# Fitting a helical minibinder to a group II intron maturase

The starting design is an 86-residue minibinder that lays two helices against a group II intron reverse transcriptase/maturase from Escherichia coli. Its first helix makes most of the contacts, while the second helix and the loop after it cover an adjoining patch.

Target sequence: QNLSEAEIVLTFNAEMRGLANYYSLALDMKYKLSKLYFIWQISLFKTLANKRRSSVNKVAKSLRQNNGDLAITVQAKNGSREIEVFKLKHV

Starting binder: MRRRRRRRVTSARRKLQRMVLRLHRRPLRRLRRQWRRMPKSRVIRILRMQRRQLRSFDFEGLEDEAEELIDEIEDLLEEVEEDEDD

Co-folded model of the target and the binder:
Amino acid sequence: QNLSEAEIVLTFNAEMRGLANYYSLALDMKYKLSKLYFIWQISLFKTLANKRRSSVNKVAKSLRQNNGDLAITVQAKNGSREIEVFKLKHV
Amino acid sequence: MRRRRRRRVTSARRKLQRMVLRLHRRPLRRLRRQWRRMPKSRVIRILRMQRRQLRSFDFEGLEDEAEELIDEIEDLLEEVEEDEDD
Repeated sequence: QNLSEAEIVLTFNAEMRGLANYYSLALDMKYKLSKLYFIWQISLFKTLANKRRSSVNKVAKSLRQNNGDLAITVQAKNGSREIEVFKLKHV
Repeated sequence: MRRRRRRRVTSARRKLQRMVLRLHRRPLRRLRRQWRRMPKSRVIRILRMQRRQLRSFDFEGLEDEAEELIDEIEDLLEEVEEDEDD
């Protein structure tokens, strides 16, 4: 029973987007939202690393784009596609 | 100790789940004490957002804790919605 990496990233993104939307309404939670995002990101990297039988460091490096953002590349019928990892908005 | 197979989530995922639960409990306790000082529509909206977020988040292995928190939210929602004071 295996979710694809695309499904993993999209599911993780949806969860973090929901959390960010809720907590953006509570300004006194800004520090906690950043900490939550970091823990979420580590959880995502560990999940992908386990699936790839690789390390968190190798996963993080492989997802890093030239602009500093994170994405995975997935194979699709019409060629490769990128799925971006959810990025927390700047304050 | 045996445990990878009994738990399907990583230790990092478990830590995330526990942090999400913690970060919902404090605002809920504050709302429970203070909701009568706030517009009812605002309280209801916040509680419905909290419930929706908790229902959509994957708490595999902590389902009972998540359910308990959702029940507490629903109890307060019922109390707020049944309040006849304006």

All structures and outcomes here are computed, and none has been checked by experiment. Each mutant is compared with the parent sequence, meaning the best design so far.

## The middle of the first helix

The first mutant carries L16K, replacing a binder leucine that rests on the target's I39 and W40. The change is predicted to be severely damaging, and no reliable bound arrangement emerges. Burying a charge against these nonpolar side chains is probably too costly.

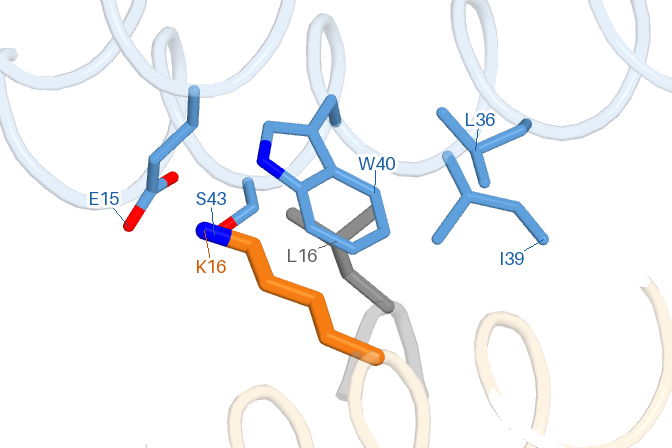
L16K near target I39 and W40, with the old side chain in gray, the new one in orange and target residues in blue. Throughout, dashed lines are the polar contacts of just the one model drawn; a bond that most other predictions lack is treated as absent in the text.

L16F offers the same two target residues an aromatic ring. This is predicted to impair binding. The phenylalanine touches target L19, L36 and W40 but loses I39, and binder D58 gives up its backbone hydrogen bond to target E15. The larger ring may nudge the binder out of place.

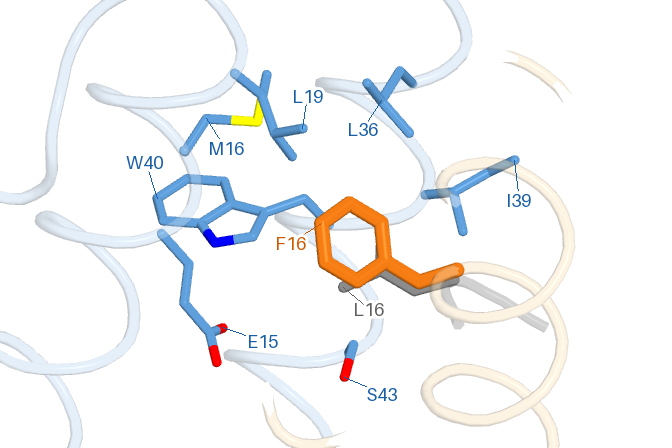
L16F among target L19, L36, I39 and W40.

One turn away, A12V enlarges an alanine that sits against target I42, S43 and K46. The complex is predicted to be strongly destabilized, with no convincing pose. The helices likely approach too closely here to admit two more methyl groups.

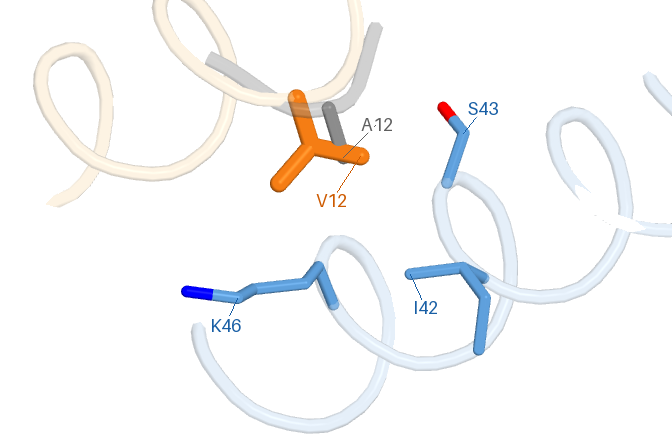
A12V beside target I42, S43 and K46, with the mutant laid onto the earlier design's pose.

L16V shortens the leucine that meets target I39 and W40, and is expected to reduce affinity. Valine keeps both partners and adds target L36, which binder V20 now touches too. The contacts alone don't explain the loss, though valine's shorter reach and lower helix propensity could contribute.

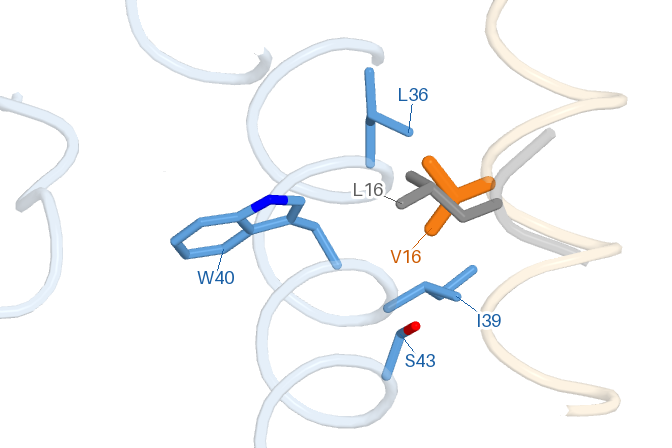
L16V with target L36, I39, W40 and S43.

## The second helix and the loop beyond

Binder F57 lies on target E15 and L19, and F57K trades its ring for a flexible, charged chain. Binding is predicted to be badly impaired, and the binder finds no dependable placement. Lysine could in principle pair with the glutamate, but covering the leucine seems to matter more.

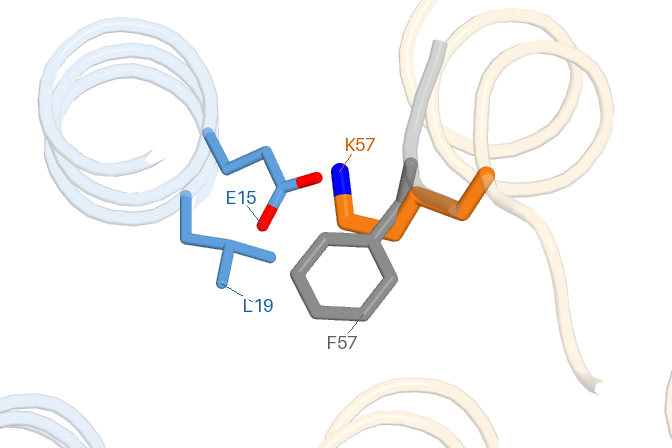
F57K next to target E15 and L19.

M49I puts a branched residue in place of a methionine touching target Y22 and L25. It is predicted to be tolerated, with essentially no change. Isoleucine keeps Y22 and lets go of L25, suggesting that the latter contact contributes little. The parent sequence retains methionine.

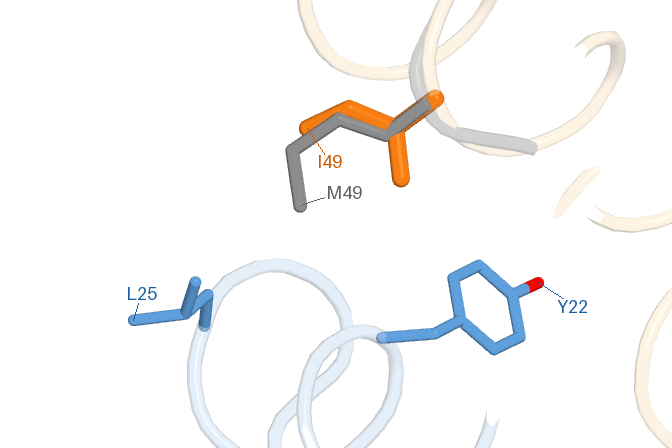
M49I alongside target Y22 and L25.

Q53L removes the amide from a glutamine nestled against target G18, L19 and Y22. The mutant is predicted to destabilize the complex. Leucine holds G18 and L19 but loses Y22, and binder F57 slips off target L19. Binder I46 and M49 pick up target L25 and N21, respectively, but these gains apparently don't compensate.

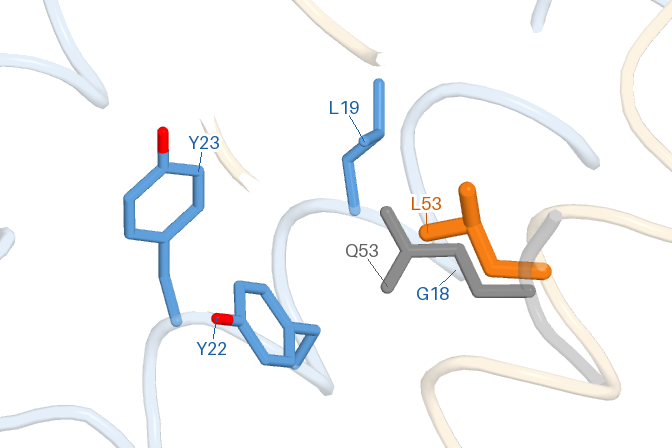
Q53L facing target G18, L19, Y22 and Y23.

## Along the length of the first helix

P27V replaces a binder proline that only grazes target Y22. This change is predicted to be advantageous, and it joins the parent sequence. Valine just brushes target Y22, A26 and M29, so the benefit may lie within the binder: unlike proline, valine can donate the backbone hydrogen bond a helix needs.

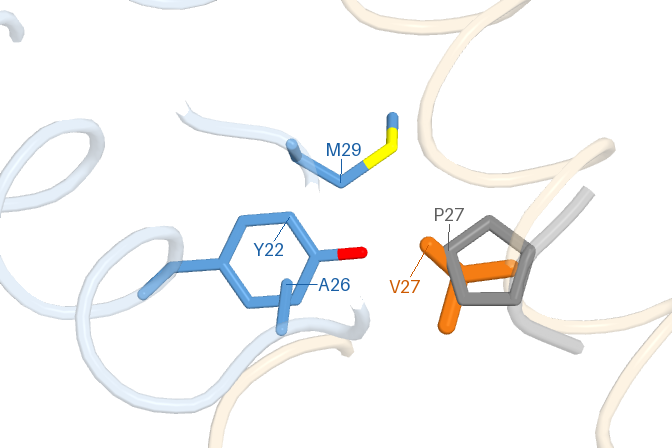
P27V near target Y22, A26 and M29.

Next, V20A trims a valine that leans on target L19. Affinity is expected to fall. Alanine scarcely reaches the leucine, and binder L23 loses contact with target M29. The missing methyl groups probably leave this stretch loosely packed.

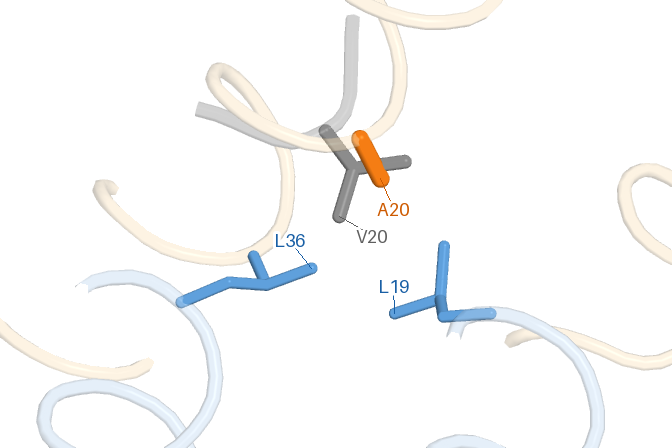
V20A with target L19 and L36.

R13A removes an arginine that forms a salt bridge with target E15 and a backbone hydrogen bond to target S43. The result is predicted to be highly damaging, leaving no trustworthy pose. Alanine cannot pair with the glutamate, which suggests that the salt bridge helps position the helix.

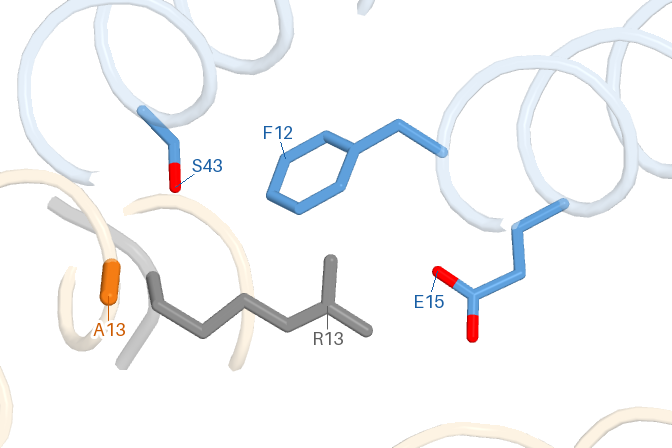
R13A beside target F12, E15 and S43.

V27W installs a tryptophan where the binder's valine lightly touches target Y22, A26 and M29. It is predicted to impair binding, even though the ring makes fuller contact with Y22 and A26. Those contacts offer no clear explanation; the bulky ring may be awkward to accommodate at this edge.

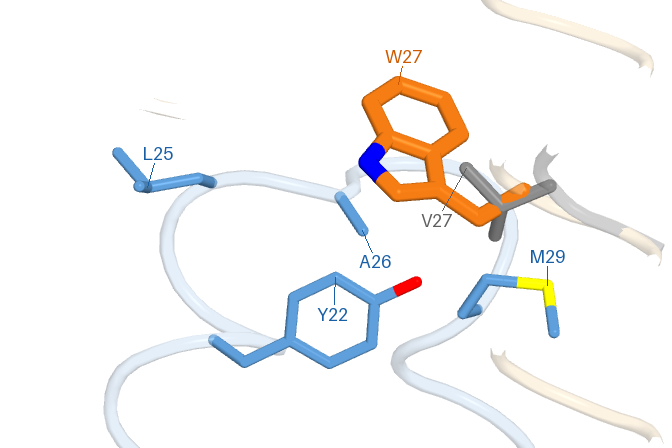
V27W among target Y22, L25, A26 and M29.

In the current parent sequence, L16 contacts target L36, I39 and W40, and L16A cuts it to a methyl group. A large drop in affinity is expected. Alanine barely reaches L36 and I39 and misses W40. Binder V20 and L23 gain target L36, while binder T10 loses target K46 and binder L23 loses target M29. Taken together, the mutants at position 16 point to a site that needs both leucine's nonpolar character and its shape.

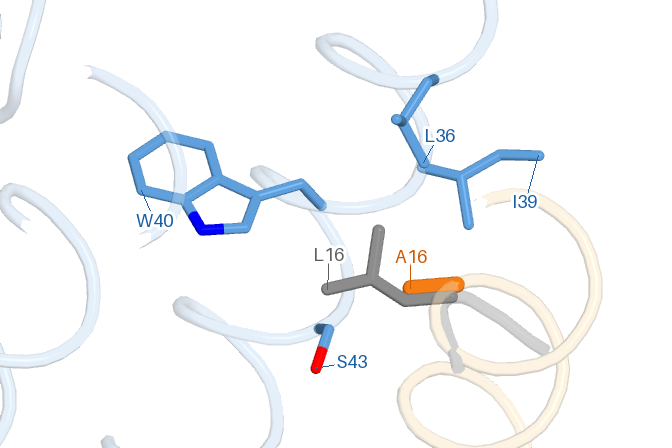
L16A facing target L36, I39, W40 and S43.

## The loop before the first helix

Binder R7 has no consistent partner on the target. Changing it to phenylalanine, R7F, is predicted to improve binding and is carried forward. The ring settles against target L3, I8, F12 and T47, a mostly nonpolar patch that plausibly suits it better than arginine. Elsewhere, binder V27 and I46 gain target L27 and A26, respectively, while binder T10 and K15 lose target K46 and I39.

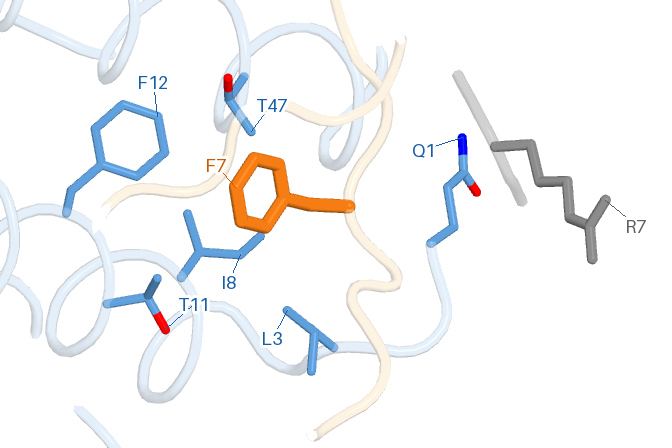
R7F near target L3, I8, F12 and T47, with the old binder laid onto the new pose.

## The first helix opposite target K32 and E15

L23D puts a short acid in place of a leucine that touches target Y23 and L36. It is predicted to stabilize the complex greatly, and the mutant becomes the parent sequence. Aspartate hydrogen-bonds to target Y23, contacts that tyrosine and target M29, and forms a salt bridge with target K32. Its charge may also ease repulsion between that lysine and binder R26.

Other contacts shift too. Binder T10, A12 and K15 gain target K46, I42 and I39, respectively, while binder F7, V27 and I46 lose target I8, L27 and A26.

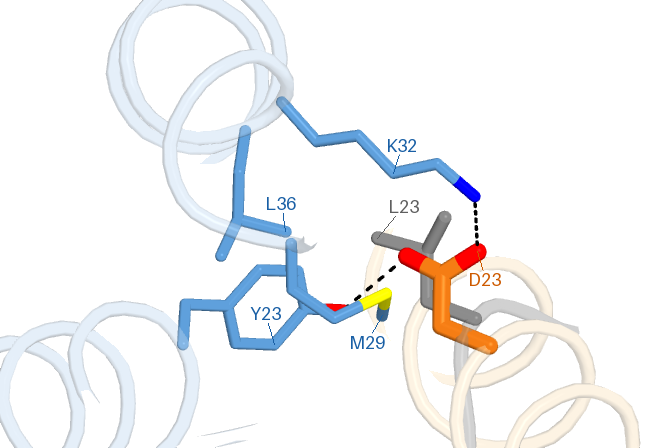
L23D with target Y23, M29, K32 and L36.

R13I swaps the arginine paired with target E15 for a branched hydrocarbon. This is expected to reduce affinity sharply, and no credible pose results. Since isoleucine and alanine both fare poorly, the site probably needs arginine's charge and reach, which nonpolar bulk cannot replace.

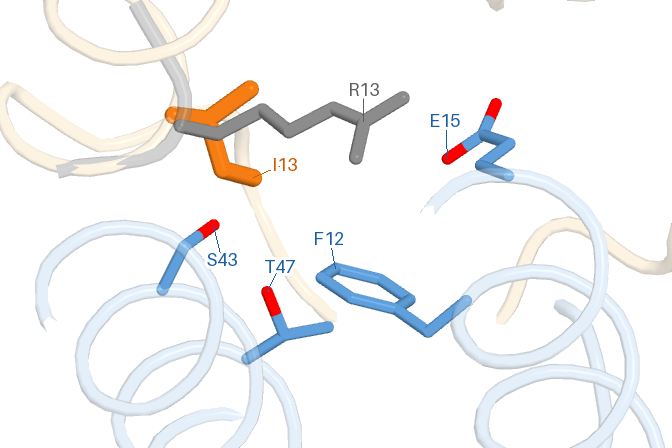
R13I near target F12, E15, S43 and T47, with the mutant laid onto the earlier design's pose.

D23S substitutes a neutral hydroxyl for the acid that engages target Y23, M29 and K32. The change is predicted to be damaging. Serine still touches and hydrogen-bonds to Y23, but loses M29 and the K32 salt bridge. The hydrogen bond alone appears insufficient to match aspartate.

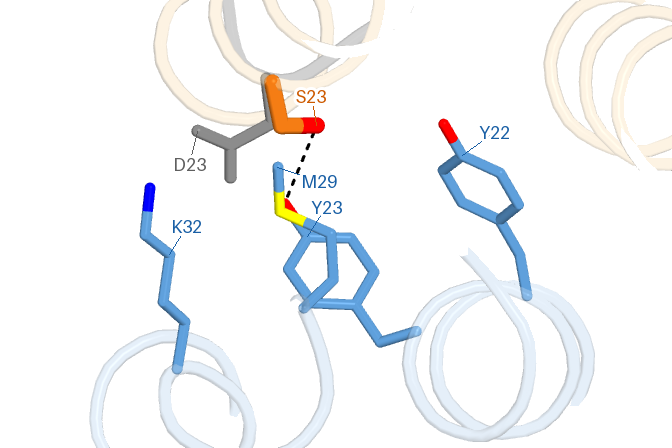
D23S beside target Y22, Y23, M29 and K32.

D23E lengthens that same acid, with its three target partners, by one carbon. Binding is predicted to be impaired. Glutamate keeps M29 and the K32 salt bridge but loses Y23. Binder F7 and M49 gain target L3 and N21, while binder K15 and V27 lose target I39 and M29, and binder H24 drops a hydrogen bond to target Y22. Aspartate seems to have the length needed to engage the tyrosine and lysine together.

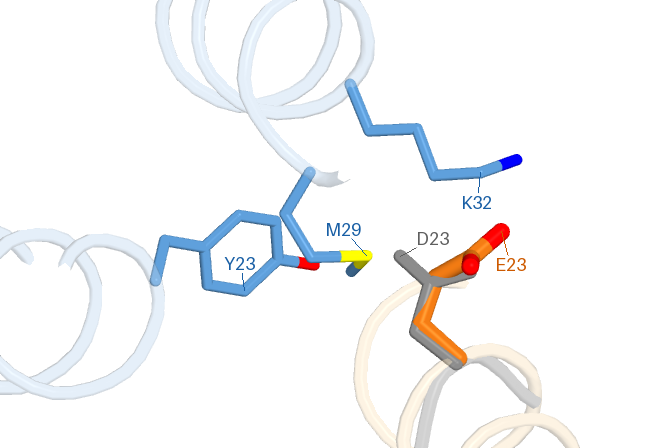
D23E with target Y23, M29 and K32.

## What this target wants from a binder

The best design combines P27V, R7F and L23D, and is predicted to bind far better than the starting design.

Final binder: MRRRRRFRVTSARRKLQRMVLRDHRRVLRRLRRQWRRMPKSRVIRILRMQRRQLRSFDFEGLEDEAEELIDEIEDLLEEVEEDEDD

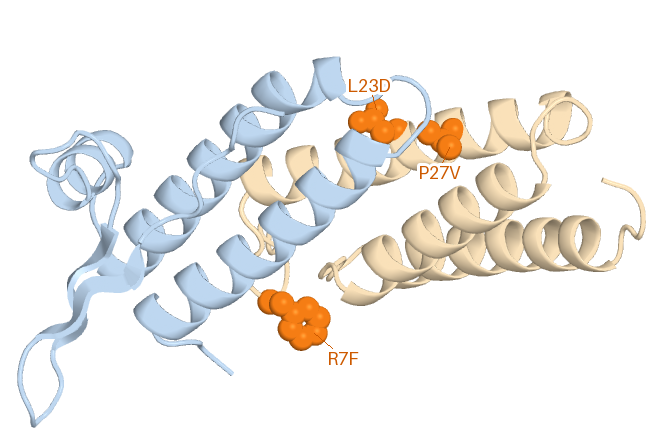
The final complex, with the target in pale blue, the binder in pale orange and the changed side chains as orange spheres.

The predictions favor a closely fitted nonpolar center: a small alanine at binder position 12, leucine at 16 against target L36, I39 and W40, and V20 and F57 covering target L19. Flanking that center, they favor two salt bridges, from binder R13 to target E15 and from binder D23 to target K32, with the aspartate also bonding to target Y23.

Toward the edges, glutamine suits binder position 53, position 49 accepts methionine or isoleucine, and valine does better at 27 than proline or tryptophan. Phenylalanine is favored over arginine at 7, although its contacts are not a firm feature of the final interface.

The changes to avoid, by these predictions, are lysine at binder positions 16 or 57, extra bulk at 12, 16 or 27, shorter side chains at 16 or 20, nonpolar replacements for R13, and a neutral or longer substitute for D23.